Designing a minibinder against the protease Prp

The target is the ribosomal processing cysteine protease Prp from Bacillota, possibly a single domain of it.

Target sequence: MTRCEFFTEGERITGFSVSGHSDYDEPGKDIVCAAVSAVVTMAEATINDVCGAKAKVRVKDGENNRITLTLPASCDEEDTVQAVLAGMLVTLCSLRDDYPDNIEVLEV

Starting binder sequence: GDDDGDSSLEEAKEAVKEALKALAYALLEALKENKNPNPEEIIEIVIKYFKKAVDLAMDILKEFLES

In silico complex, binder last:
Amino acid sequence: MTRCEFFTEGERITGFSVSGHSDYDEPGKDIVCAAVSAVVTMAEATINDVCGAKAKVRVKDGENNRITLTLPASCDEEDTVQAVLAGMLVTLCSLRDDYPDNIEVLEV
Amino acid sequence: GDDDGDSSLEEAKEAVKEALKALAYALLEALKENKNPNPEEIIEIVIKYFKKAVDLAMDILKEFLES
């Protein structure tokens, strides 16, 4: 089970945490893990490289990897960063609709 | 590079990372070209590129597993 948690403060999405990803178990689960990882990687690159938000990214290695992105209290290109995070949330929800036994999405 | 089985999976993962970086730059170009004060249009462009990223990663992994 891949768990995608989006952190919020009011209407602002302040970050996310993605966990429960295993390296290689079953071909179907690997594809789902690859899809989620692609979303996370692209979100991170867009938020920090394109928008310059200087979000903190923490990676916990191991069988159950965890990637956490946390925005600072304020950042450059705030509206664009919020759009990226909202798009990420919608995309992960779409993936969950396709793989309901493998992905869960939570707003915290 | 080397032609190991484990090395082959890592090569697939690296190929995905490189392609995702290219998609992130393509997203930047799309935002510049379609620059609009309307946040809703920005979100739709972003979702479009996330879907491209998903398809890319899944396609590369499927090819690796079928080989």

Every structure and every effect on binding described here comes from computation, not experiment.

Q: The parent, meaning the best design so far, begins as the starting binder. Is replacing its L with E at position 23 likely to gain or lose affinity?

A: Likely to lose a great deal. L23, on the binder's first helix, rests against the target's M42, whereas the E23 design cannot be placed reliably. A charged carboxylate is probably a poor neighbour for that oily methionine.

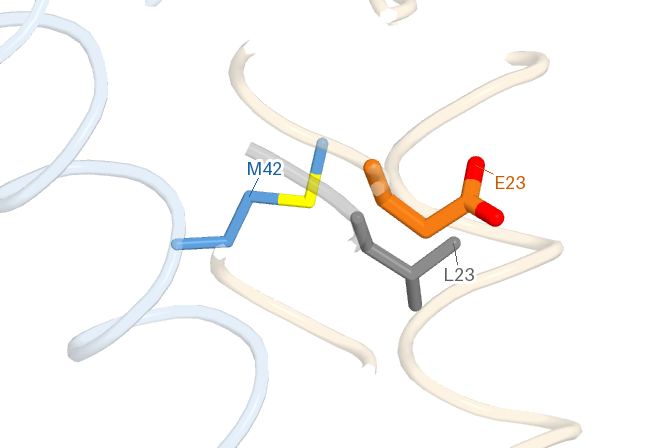
L to E at position 23 beside target M42, with the old side chain gray, the new one orange and target residues blue. In every panel, a dashed line is a polar contact in that particular model; the text goes by what most predictions agree on, which may be fewer bonds.

Q: Where does F to N at position 50 stand relative to the parent?

A: Far behind in predicted binding. From the binder's second helix, F50 reaches target V39, M42, A43, V84, G87, M88 and T91. With asparagine the binding geometry becomes uncertain, presumably because a small amide cannot fill this largely nonpolar pocket.

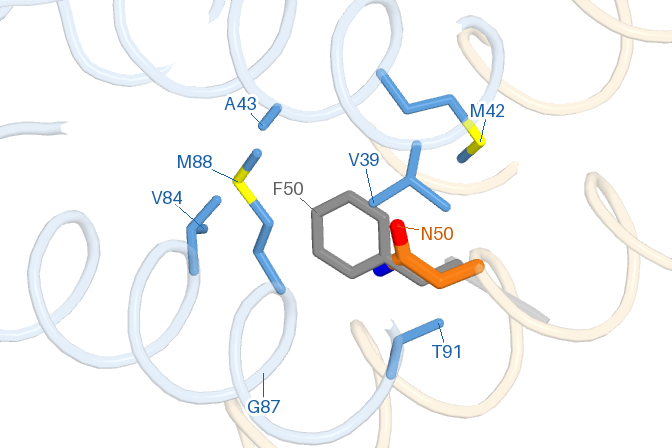
F to N at position 50 among target V39, M42, V84 and M88.

Q: Might L to Y at position 23 be expected to bind more poorly?

A: Yes, poorer binding is expected, though less severely than with glutamate. Tyrosine keeps leucine's contact with target M42, so the contacts do not explain the loss. Its bulkier ring may fit less comfortably.

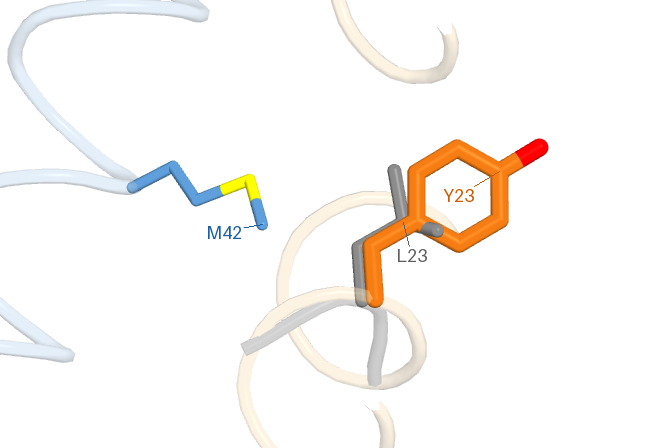
L to Y at position 23 beside target M42.

Q: Is Y to L at position 49 likely to raise or lower affinity?

A: Likely to lower it sharply. The binder's Y49 also lies against target M42, and leucine leaves no dependable model of the complex. Being hydrophobic is apparently not enough here; the ring's reach or flat face may matter.

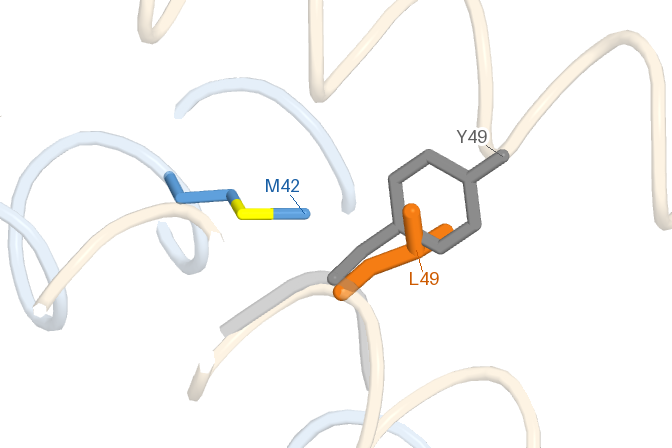
Y to L at position 49 beside target M42.

Q: How does F to V at position 50 compare with the parent?

A: It is predicted to trail far behind. The ring's contacts in the pocket around target V39 and M88 give way to an uncertain placement. Valine is nonpolar but short, which suggests that the pocket needs volume too.

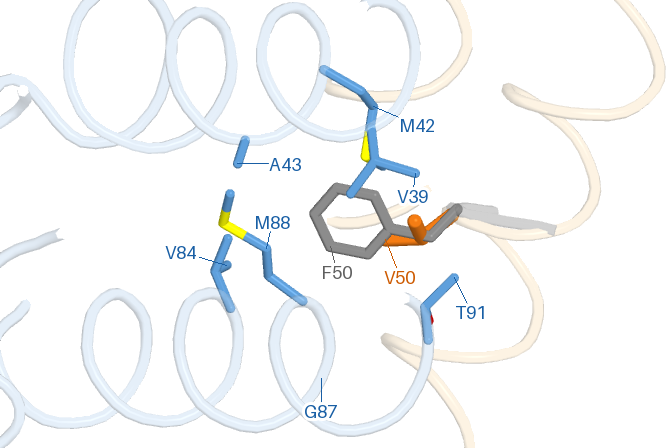
F to V at position 50 among target V39, M42, V84 and M88.

Q: Should we expect poorer binding from I to L at position 43 with A to V at position 53?

A: Yes, much poorer binding is expected. In the parent's second helix, I43 meets target A83 and A53 meets target M42; the new design has no trustworthy bound arrangement. Altered branching or added bulk could spoil a close fit, but we cannot tell which.

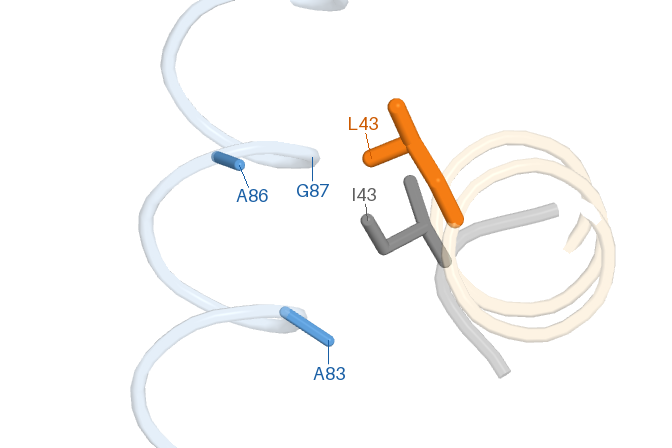
I to L at position 43 near target A83, A86 and G87.

Q: Is affinity likely to rise or fall with I to T at position 43 and F to N at position 50?

A: Likely to fall steeply. Polar groups replace hydrocarbon against target A83 and in the F50 pocket, and the docking becomes unreliable. N50 does comparable damage alone, so we learn little about threonine.

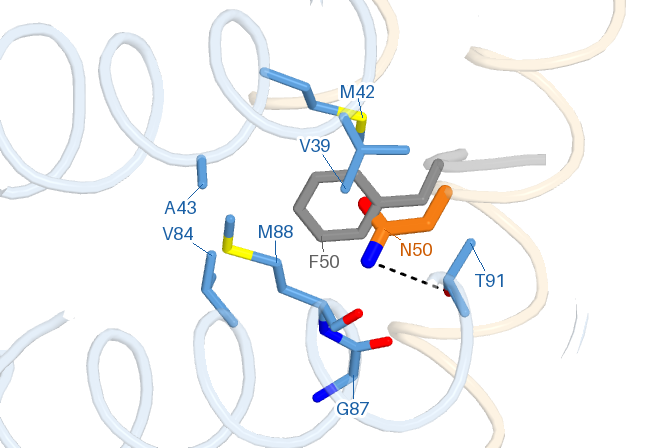
F to N at position 50 with target V39, M42, V84 and M88.

Q: Where do A to S at position 53 and A to L at position 57 leave the design?

A: Far behind the parent in the prediction. The binder's A53 touches target M42, while its A57 only grazes target A34 and A38. After both replacements, no clear binding mode emerges. Serine's polarity or leucine's bulk could be responsible.

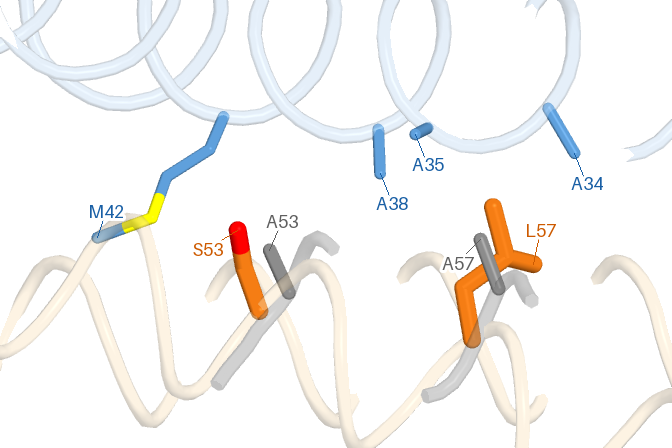
A to L at position 57 and A to S at position 53 near target A34, A35, A38 and M42.

Q: Might L to V at position 28 weaken binding?

A: No; it is predicted to bind better. Both side chains reach from the binder's first helix to target V50, so the contacts offer no explanation. Perhaps the shorter valine sits there more easily. This design becomes the parent, carrying V28 forward.

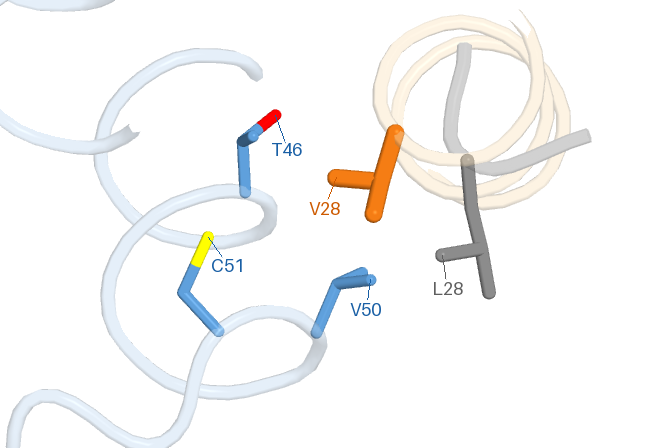
L to V at position 28 near target T46, V50 and C51.

Q: Is L to N at position 31 with V to E at position 54 likely to gain or lose affinity?

A: Likely to lose heavily. The binder's L31 only brushes target T80, while its V54 sits against target A35 and L95. The new design cannot be positioned with confidence. A charge in that nonpolar patch is a plausible cause, but neither replacement is tested alone.

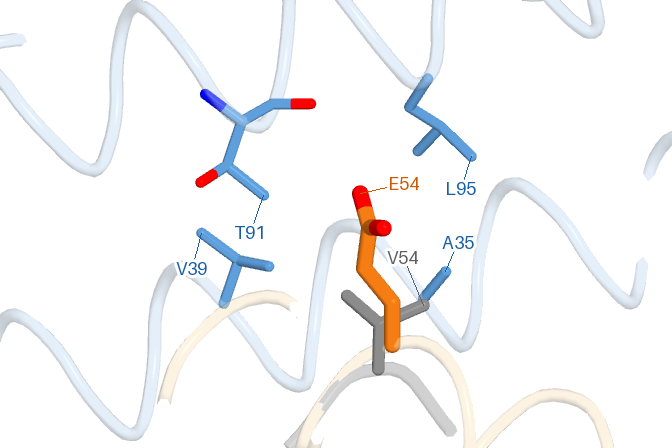
V to E at position 54 near target A35, V39, T91 and L95.

Q: Where does V to K at position 46 stand against the parent?

A: Far behind in modelled binding. The binder's V46 nestles against A83, V84 and G87 on a target helix, and lysine leaves the placement in doubt. A long, charged side chain probably has neither room nor a partner there.

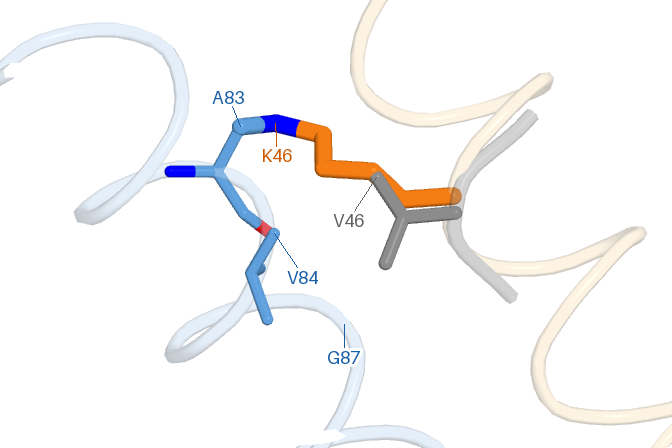
V to K at position 46 facing target A83, V84 and G87.

Q: Might L to H at position 23 with L to V at position 27 bind more poorly?

A: Yes, far poorer binding is expected. Both positions still touch target M42, but the binder's A53 no longer does. A more polar ring and a shorter side chain may together cover the methionine less well.

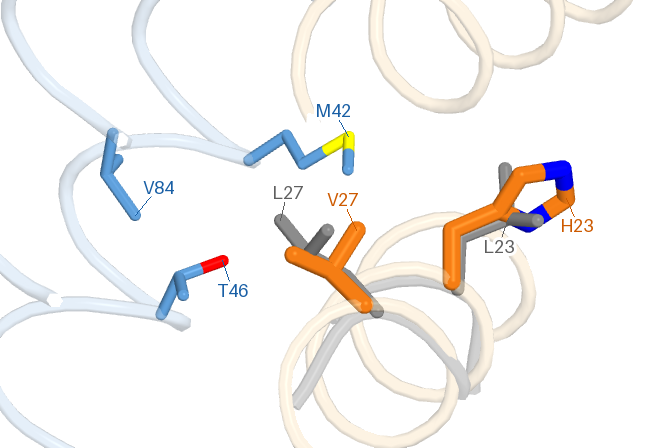
L to V at position 27 and L to H at position 23 near target M42, T46 and V84.

Q: Is L to Y at position 65 likely to add or cost affinity?

A: Likely to cost affinity. Near the binder's C terminus, L65 leans on K29 in a target loop. Tyrosine meets target D30 and I31 instead, and the binder's L61 loses target K29 and I31. The larger ring may shift this end of the helix.

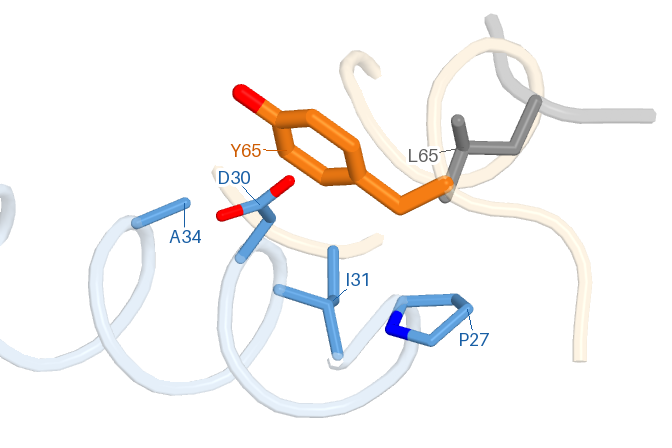
L to Y at position 65 near target P27, D30, I31 and A34, with the old binder laid onto the new pose.

Q: How does L to I at position 27 with F to N at position 50 rank against the parent?

A: Far behind, by prediction. The binder's L27 and F50 both touch target M42 in the parent, but the new complex is too uncertain to read. Losing the ring could account for this, leaving isoleucine's effect unknown.

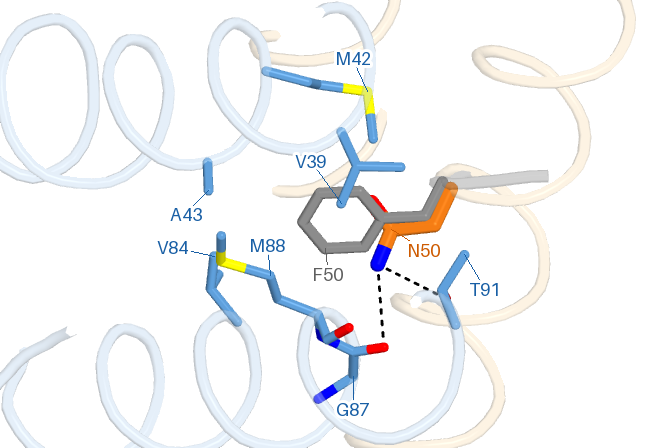
F to N at position 50 amid target V39, M42, V84 and M88.

Q: Would I to F at position 47 with L to S at position 61 be expected to weaken binding?

A: No; predicted binding is similar. The binder's I47 touches target G87 and V90, whereas F47 touches V90, T91 and S94. S61 keeps target I31 but gives up K29, and the binder's A53 loses target M42. Gains and losses may cancel, or both may be small. The parent stays.

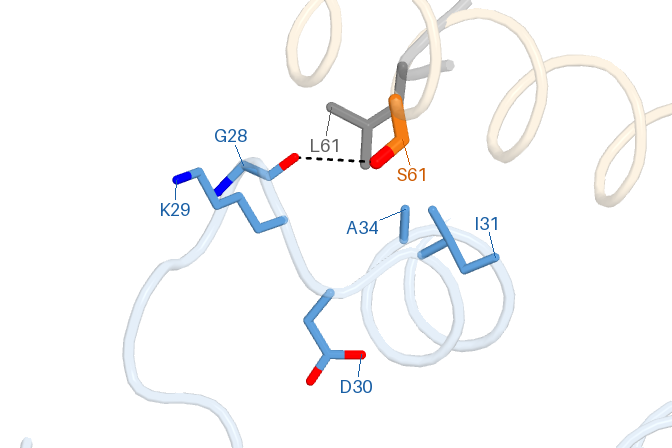
L to S at position 61 near target K29, D30 and I31.

Q: Is F to W at position 50 with L to Q at position 65 likely to gain or lose affinity?

A: Likely to lose a lot. The parent fills the pocket with F50 and touches target K29 with L65; this design finds no convincing placement. Tryptophan may be too large, although glutamine could share the blame.

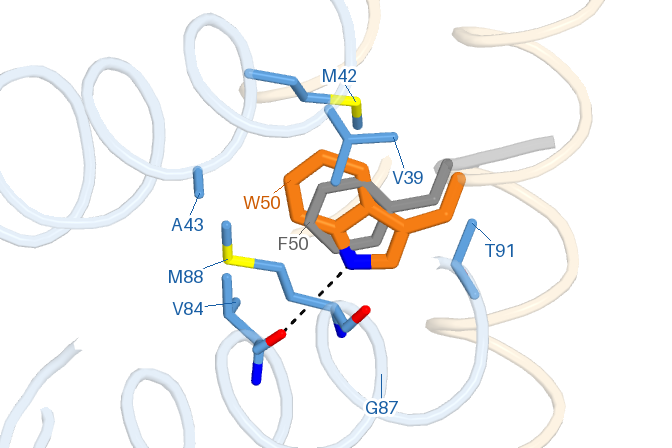
F to W at position 50 among target V39, M42, V84 and M88.

Q: Where does V to M at position 46 stand relative to the parent?

A: Far behind in predicted binding. Methionine keeps valine's contacts with target A83, V84 and G87. Elsewhere, the binder's I42 settles against target A83, while its I47 loses G87 and its L61 loses K29. As with lysine, extra length may be the trouble, here nudging the helix out of position.

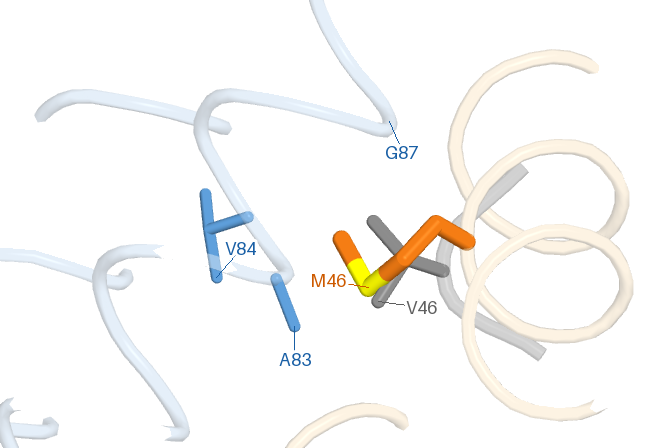
V to M at position 46 facing target A83, V84 and G87.

Q: Might K to Q at position 13 with I to M at position 42 bind more poorly?

A: No; it is predicted to bind better. Binder position 13 makes no consistent target contact either way. The binder's I42 only skims target A83, whereas methionine lies against D79, T80 and A83. Its longer reach plausibly helps, though the replacements are not tested separately. Both are carried forward.

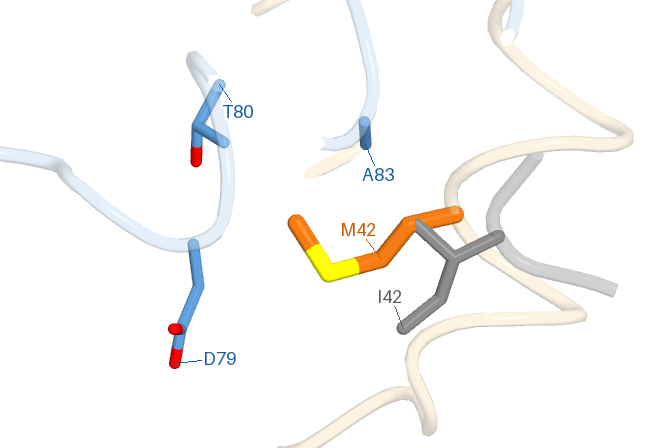
I to M at binder position 42 against target D79, T80 and A83.

The best design overall thus carries Q13, V28 and M42. It is predicted to bind far better than the starting binder, with a confidently modelled interface.

Final binder sequence: GDDDGDSSLEEAQEAVKEALKALAYALVEALKENKNPNPEEMIEIVIKYFKKAVDLAMDILKEFLES

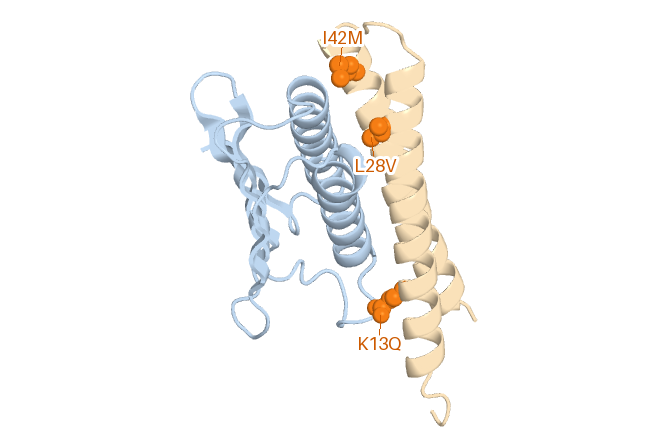
The final complex, with the target pale blue, the binder pale orange and side chains that differ from the start as orange spheres.

What does this target want from a binder? The predictions favor closely fitted nonpolar side chains along two helices. At the centre, they favor F50 in the pocket lined by target V39, M42, V84 and M88, with the binder's L23 and Y49 against target M42. The binder's L27 and A53 near that methionine, I43 by target A83 and V54 by target L95 also seem worth keeping, though they are changed only in pairs.

Compact valines are favored at binder position 46, facing target A83, V84 and G87, and at position 28, facing target V50. Binder position 42 appears to welcome a longer methionine, while L65 is preferred to tyrosine beside the target's K29 loop. Positions 47 and 61 tolerate at least one joint change. Above all, the predictions argue against charge at binder positions 23 and 46, a longer side chain at 46, and a smaller one at 49 or 50.